Mutations in a minibinder designed against a Carnobacterium acetyltransferase

The starting design was a helical minibinder of 77 residues that laid its second and fourth helices against a largely helical patch on spermine/spermidine acetyltransferase from Carnobacterium. All structures and effects on binding described here were computed, and none was measured.

Target sequence: MKTEIRRVTKENWREIVQLKVAKGQENFIESNAESLLEAVFEGEDWVPVGLYSENQLVGFAMYGCYDSTNRSIWLDRFMIGEANQSHGLGKLFLEKICQYLPTEYELKQILLSFYPENQNARKFYEAYGFITTTKVDENGEEIYYLDVSH

Starting design: GESAAERRRRELEARLRELAAKGEDSREFFRLLKELFRLDPDAAFARLDEAAQYPDFREQNEDRLEIARDLMEELRQ

The predicted pose of the binder on its target:
Amino acid sequence: MKTEIRRVTKENWREIVQLKVAKGQENFIESNAESLLEAVFEGEDWVPVGLYSENQLVGFAMYGCYDSTNRSIWLDRFMIGEANQSHGLGKLFLEKICQYLPTEYELKQILLSFYPENQNARKFYEAYGFITTTKVDENGEEIYYLDVSH
Amino acid sequence: GESAAERRRRELEARLRELAAKGEDSREFFRLLKELFRLDPDAAFARLDEAAQYPDFREQNEDRLEIARDLMEELRQ
């Protein structure tokens, strides 16, 4: 099973926009078009990537806002397309991203957030090892972290 | 009278024109374009298309302008 993380380019962004969020997640996850436009508006602060399994686009992620003082980075978006839901792809790609980011950045922590009502996200990230900071962001999303210093 | 939103729109449009004409500070241009897009999408399209007419700004930002326009169109719905 070959998995890859590929940068978003002129050649693949339209396909990424066509990925549909999982049923029941529509109110919790920004569309991929919104995420990509945010990356264009903010420039180098955000790195959008496609998630590929067997050379097929199956998901989307976006990370950035690296803080060199605190050695932290945000995993701001992470989704597996609805048509590709099954067989542990979420866990597999989350692991791949969390192993990749420390090779590209001097990191202590990976940060993310999700709405308190999104119990599937809570279960998913907690099972992987993310821990609550007990804080919420300006949108009311709970902030979690993963220690990746070792 | 003029609403706060109408005043902000005019302020954003004036600043976007200034930045595009100078051909400087693309980062500030796109940050303000984001705010204008949220406030008045039609005005944001107009300022984006106008900015592309300035040769120095266009040359520095050609891909970014094209991608922004396409994504803004996708989200206009």

From helix 2 of the binder, Phe30, Leu33, Lys34 and Phe37 gathered around target Phe41, with Lys34 also forming salt bridges to Glu38 and Glu42. From helix 4, Ile67, Leu71, Met72 and Leu75 covered a mostly nonpolar surface that included target Trp13, Ala33, Leu36, Leu37 and Val40. Binder Arg64 hydrogen-bonded to the target backbone, while Asp63 and Glu66 paired with target Lys10, and Asp70 with target Arg14. Each trial was made on the best design so far, termed the working design, and compared with it.

1. Following Arg27→Glu and Asp70→Glu, the target was predicted to be bound better than by the starting design. On helix 4, Glu70 lay against target Trp13 and paired with Arg14, as the aspartate had, although its extra methylene may have eased the reach. On helix 2, Glu27 grazed target Glu42, Gly43 and Glu44, where arginine had made no lasting contact. The contacts did not show which mutation helped, and both were carried forward.

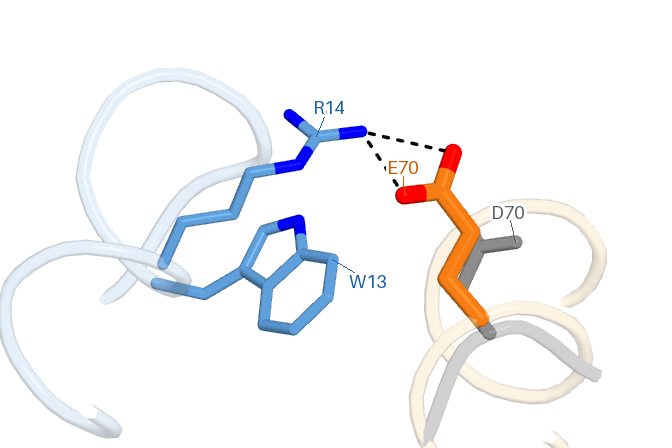
Asp70→Glu beside target Trp13 and Arg14, with the old side chain in gray, the new one in orange and target residues in blue. The close-ups each come from a single predicted structure, whose polar contacts are dashed; the description keeps to bonds found in a majority of the models.

2. When Ile67→Met was introduced, the computed verdict was a large improvement in binding. Both side chains met target Trp13 and Val40, but the unbranched, flexible methionine may have fitted between them more comfortably. Binder Phe30 also gained contact with Val40, and Glu66 formed a salt bridge with Arg14. Met67 entered the working design.

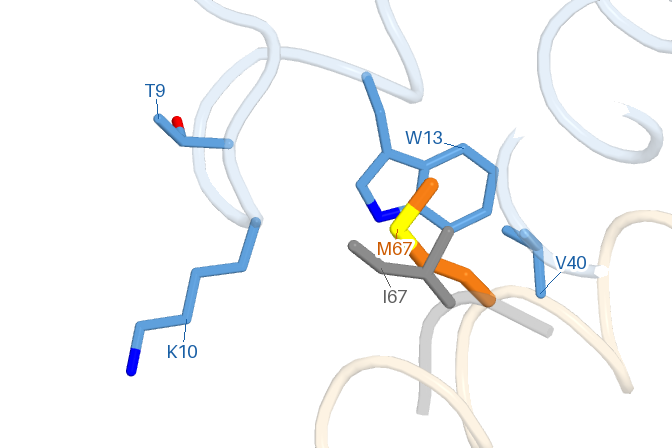
Ile67→Met among target Thr9, Lys10, Trp13 and Val40.

3. Arg38→Gln, Glu74→Ile and Leu75→Val together raised the predicted affinity. Near the end of helix 4, Ile74 settled against target Ala33, whereas the glutamate had only skimmed Val17 and Ala33; a hydrocarbon side chain plausibly suited this nonpolar spot. Val75 preserved the leucine's contacts with Ala33, Glu34 and Leu37, and position 38 stayed clear of the target. All three were retained, their separate contributions unknown.

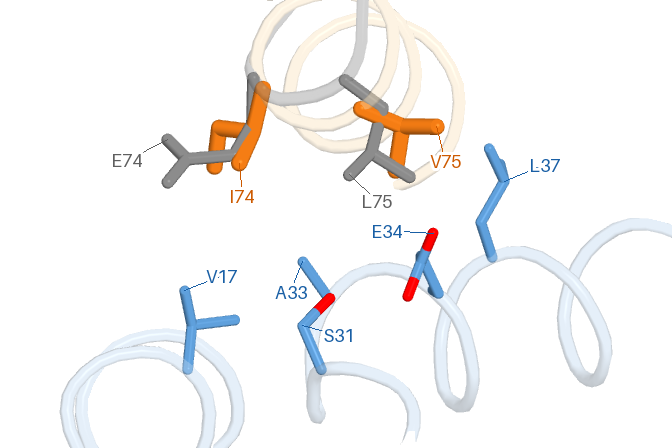
Leu75→Val and Glu74→Ile near target Val17, Ala33, Glu34 and Leu37.

4. Relative to the working design, Lys22→Arg gave a roughly equivalent binder in the model. Neither side chain on helix 1 engaged the target, and the positive charge was conserved. The mutation was not kept.

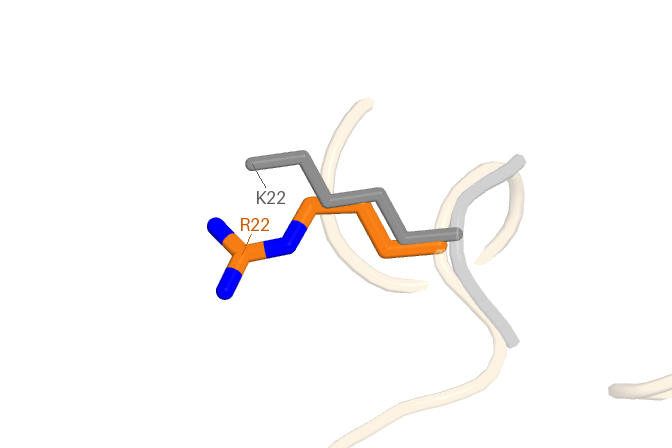
Lys22→Arg, with no target residue near enough to be drawn.

5. Phe30→Lys was flagged for a large predicted loss of affinity. The lysine still reached target Phe41, but a charged chain was probably a poor substitute for an aromatic ring beside another ring. Binder Arg64 and Met67 also lost their packing against Val40, suggesting that Phe30 supported the neighbouring interface. A new salt bridge from binder Asp63 to Lys10 did not compensate, and Phe30 stayed.

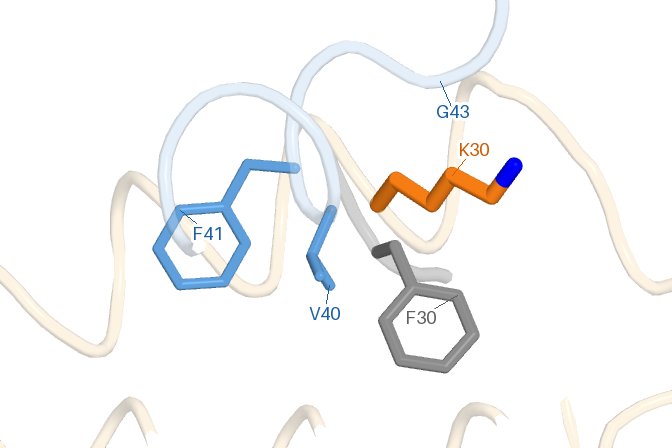
Phe30→Lys beside target Val40, Phe41 and Gly43.

6. After Glu27→Ile, the target was expected to be bound about as well as before. The faint contacts with target Glu42 and Gly43 disappeared, while binder Arg31 gained salt bridges to Glu42 and Asp45. Glutamate thus seemed dispensable at this peripheral position, but the working design was left unchanged.

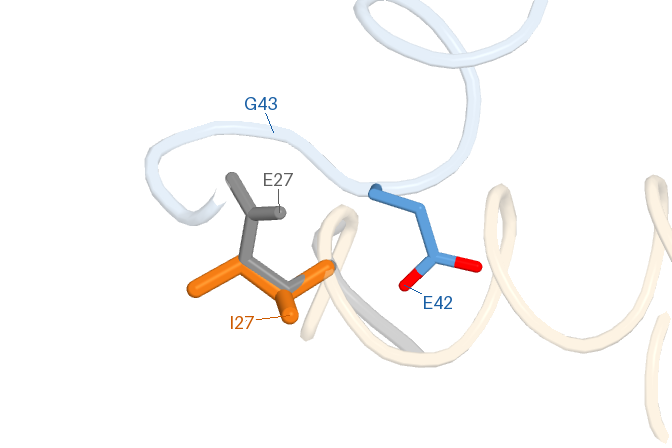
Glu27→Ile near target Glu42 and Gly43.

7. With Ala5→Ile, Gly23→Ala and Leu65→Ile, the prediction was essentially no change in binding. These positions, in helix 1, a loop and helix 4 respectively, had no persistent contact with the target before or after. None of the mutations was adopted.

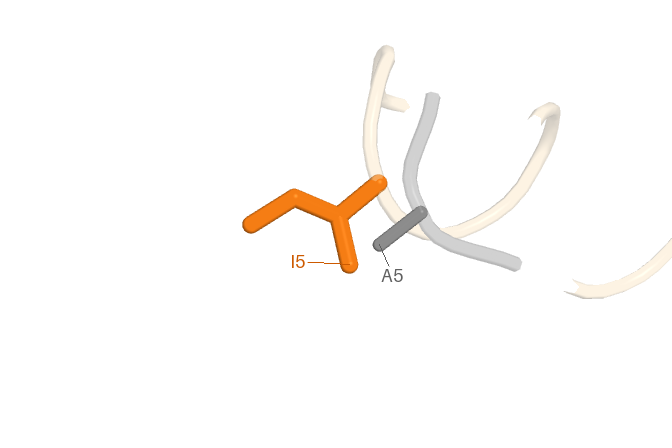
Ala5→Ile, which lies too far from the target for any of its residues to appear.

8. Asp63→Arg and Ala68→Phe sharply lowered the predicted affinity. The variant could not be placed reliably on the target, so any explanation rested on the old contacts. Asp63 had lain against target Lys10, which an arginine might repel, and Ala68 had sat just within reach of Leu37 and Val40, where a ring might not fit. Both were rejected.

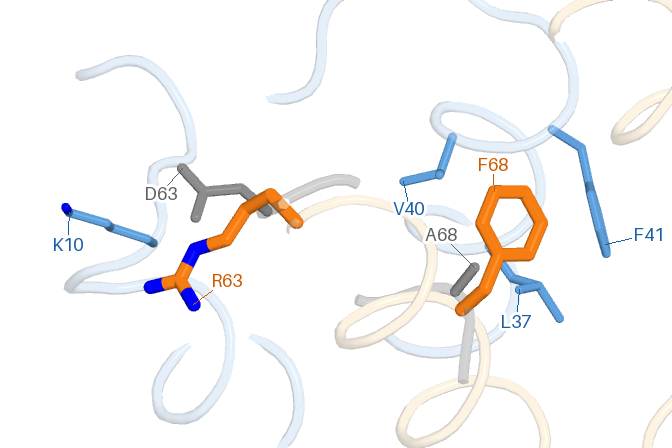
Ala68→Phe and Asp63→Arg with target Lys10, Leu37, Val40 and Phe41.

9. Compared with the working design, Arg31→Trp, Ala68→Ile and Glu70→Asn made a much poorer binder by computation. Trp31 rested on target Glu42 and Ile68 on Leu37, Val40 and Phe41, where their predecessors had made only glancing contact. The neutral Asn70 stayed against Trp13 but gave up the salt bridge to Arg14. That loss or crowding at position 68 could have outweighed the added contact, and the variant was discarded.

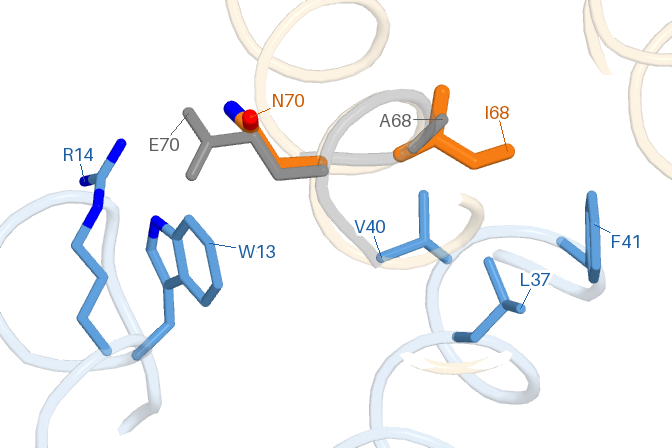
Ala68→Ile and Glu70→Asn with target Trp13, Arg14, Leu37, Val40 and Phe41.

10. For Phe45→Leu, Met67→Ile and Val75→Leu, the model indicated a loss of affinity. Ile67 touched target Lys10 and Trp13 but no longer Val40, and binder Asp63 parted from Lys10. Leu75 met the same residues as valine, and position 45, in helix 3, remained off the interface. Reversal of the mutation from trial 2 was a likely cause, though it was not isolated here. The working design stood.

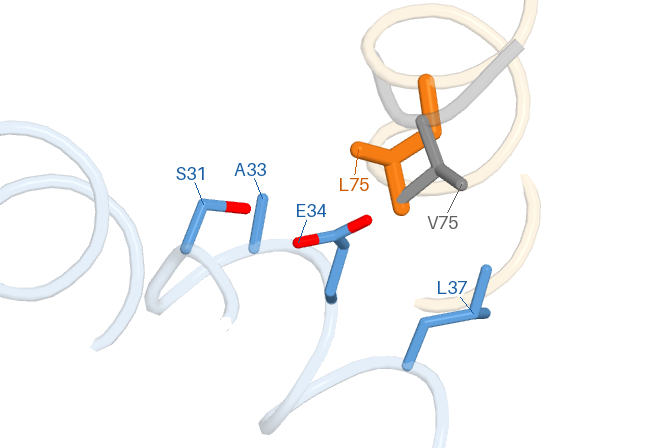
Val75→Leu beside target Ser31, Ala33, Glu34 and Leu37.

11. Following Glu27→Tyr, Lys34→Pro and Ala68→Leu, predicted binding was far weaker. Pro34 still touched target Phe41 but could not reproduce the lysine's salt bridges to Glu38 and Glu42. Binder Phe30 and Phe37 both came away from Phe41, perhaps because proline distorted helix 2 or because Leu68 now pressed on Val40 and Phe41. Tyr27 found no partner, and although binder Ile74 gained contact with Val17, the set was dropped.

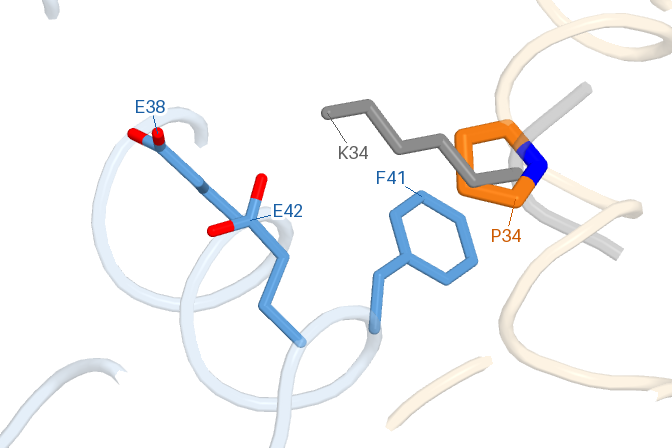
Lys34→Pro facing target Glu38, Phe41 and Glu42.

12. When Glu27→Lys and Glu66→Asn were introduced, computed binding was about the same. Lys27 brushed target Glu44 and Asp45 in place of Glu42 and Gly43. Asn66 lost the salt bridge to Arg14, and binder Asp63 left Lys10. Either these edge contacts mattered little or a positive charge near the acidic residues offset their loss. Neither mutation was carried forward.

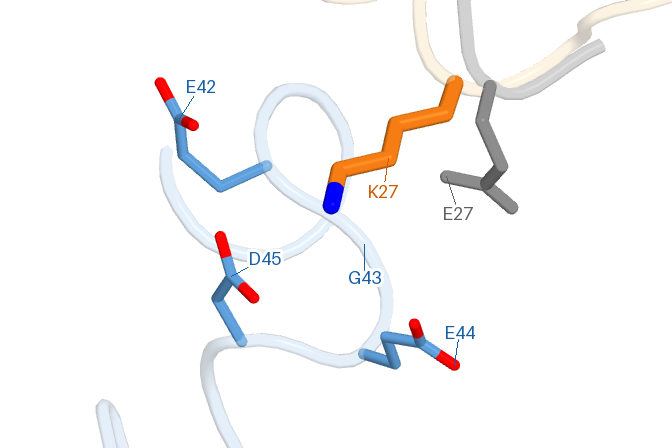
Glu27→Lys near target Glu42, Gly43, Glu44 and Asp45.

13. Arg31→Gln, Phe37→Asp and Leu71→Pro greatly reduced the expected affinity, and no trustworthy bound arrangement emerged. Arg31 had been marginal, but Phe37 had covered target Leu37 and Phe41, and Leu71 had spanned Trp13, Ala33, Leu36 and Leu37. A carboxylate on this nonpolar surface and a proline within helix 4 were each plausible causes. The variant was set aside.

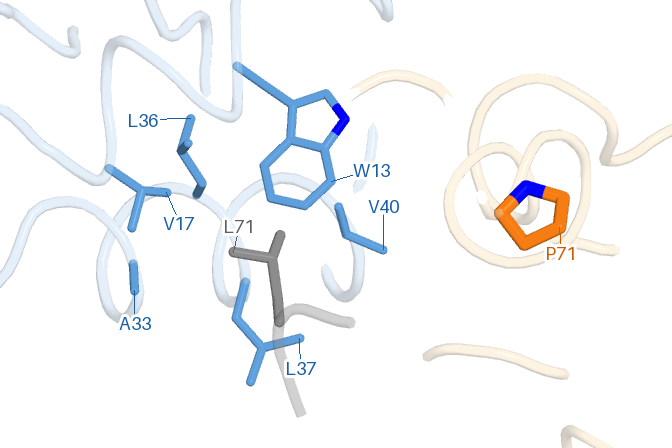
Leu71→Pro, with the variant laid onto the earlier design's pose, among target Trp13, Ala33, Leu36, Leu37 and Val40.

14. Relative to the working design, Phe30→Pro, Met67→Val and Glu70→Gln yielded a far poorer predicted binder. Pro30 remained against target Phe41 without an aromatic face, the shorter Val67 reached Trp13 but not Val40, and Gln70 replaced the salt bridge to Arg14 with a hydrogen bond. Binder Arg64 lost its packing against Val40 and Glu66 its pairing with Arg14, although Asp63 paired with Lys10. Any of the three mutations could have contributed, and none was kept.

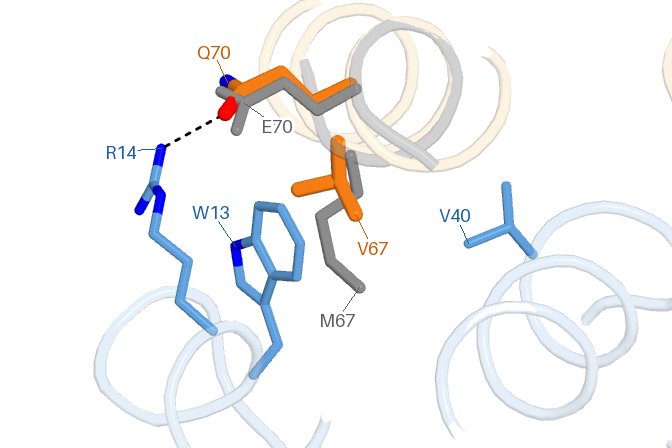
Glu70→Gln and Met67→Val with target Trp13, Arg14 and Val40.

15. Phe30→Asn, Phe37→Leu and Ala68→Gly were marked by a steep fall in modelled affinity. Each kept its predecessor's partners among target Leu37, Val40 and Phe41, but the smaller side chains presumably covered them less fully, and glycine may have loosened helix 4. Binder Ile74 gained Val17, while Asp63 lost Lys10, Glu66 lost Arg14, and Arg64 lost its hydrogen bond to the Val40 backbone. These mutations were also rejected.

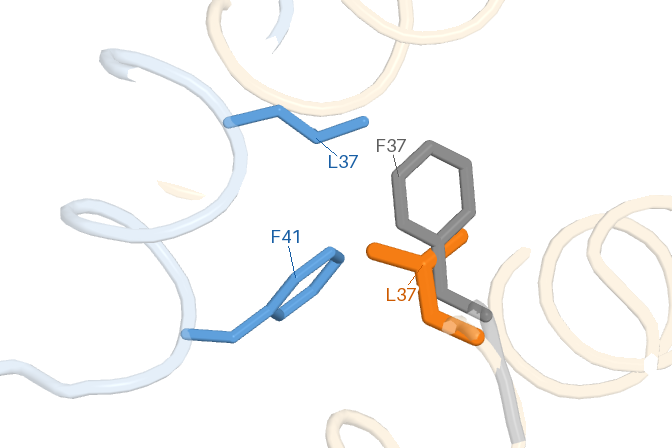
Phe37→Leu beside target Leu37 and Phe41, with the old binder laid onto the new pose.

16. After Phe30→Val and Met67→Leu, the target was predicted to be bound far less well. Val30 still met target Phe41, and Leu67 both Trp13 and Val40, so side-chain shape seemed to matter beyond hydrophobicity alone. Binder Arg64 lost its packing against Val40 and Glu66 its bridge to Arg14, while Asp63 paired with Lys10 and Ile74 reached Trp13. The effects of the two mutations could not be separated, and neither was adopted.

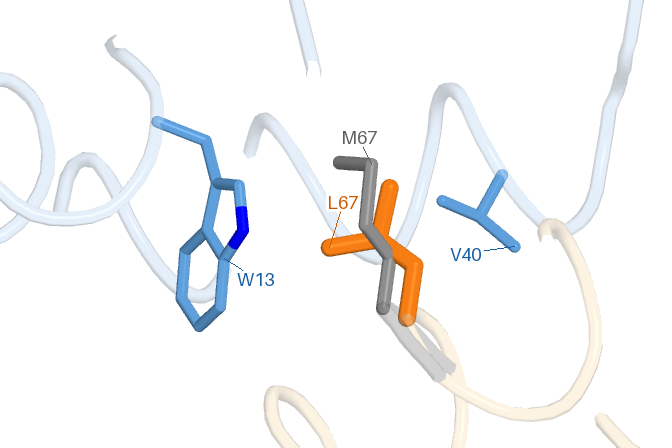
Met67→Leu with target Trp13 and Val40.

The best design overall was that of trial 3, carrying Arg27→Glu, Arg38→Gln, Ile67→Met, Asp70→Glu, Glu74→Ile and Leu75→Val. Its interface was modelled with confidence, and it was predicted to bind far better than the starting design.

Final design: GESAAERRRRELEARLRELAAKGEDSEEFFRLLKELFQLDPDAAFARLDEAAQYPDFREQNEDRLEMARELMEIVRQ

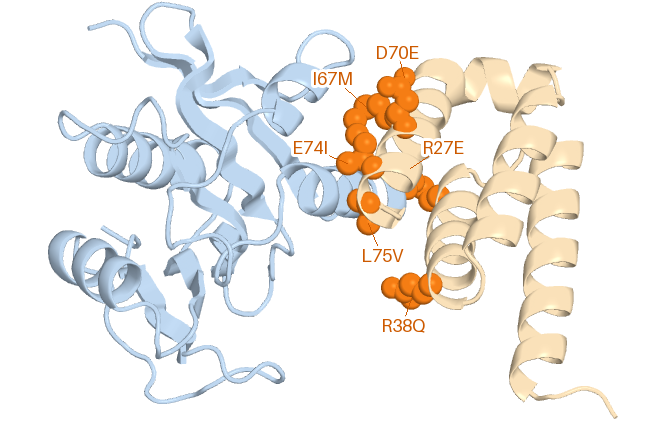
The final complex, with the target in pale blue, the binder in pale orange and side chains that differ from the start as orange spheres.

Overall, the predictions favored close nonpolar coverage of target Trp13, Leu37, Val40 and Phe41. The clearest preferences, each supported by a single mutation, were for methionine over isoleucine at binder position 67 and phenylalanine over lysine at 30. Leu33, Phe37, Leu71, Met72, Ile74 and Val75 completed the hydrophobic face, though none was tested alone. Around it, the favored design placed Lys34 opposite target Glu38 and Glu42, Glu70 opposite Arg14, Asp63 beside Lys10, and Arg64 at the Val40 backbone. Position 27 tolerated varied side chains, and changes away from the interface offered no evident gain by themselves. The predictions argued against removing the ring at 30 and, less certainly because these mutations came in combination, against replacing Ala68, neutralizing Glu70, putting charge at 37 or introducing proline into either binding helix.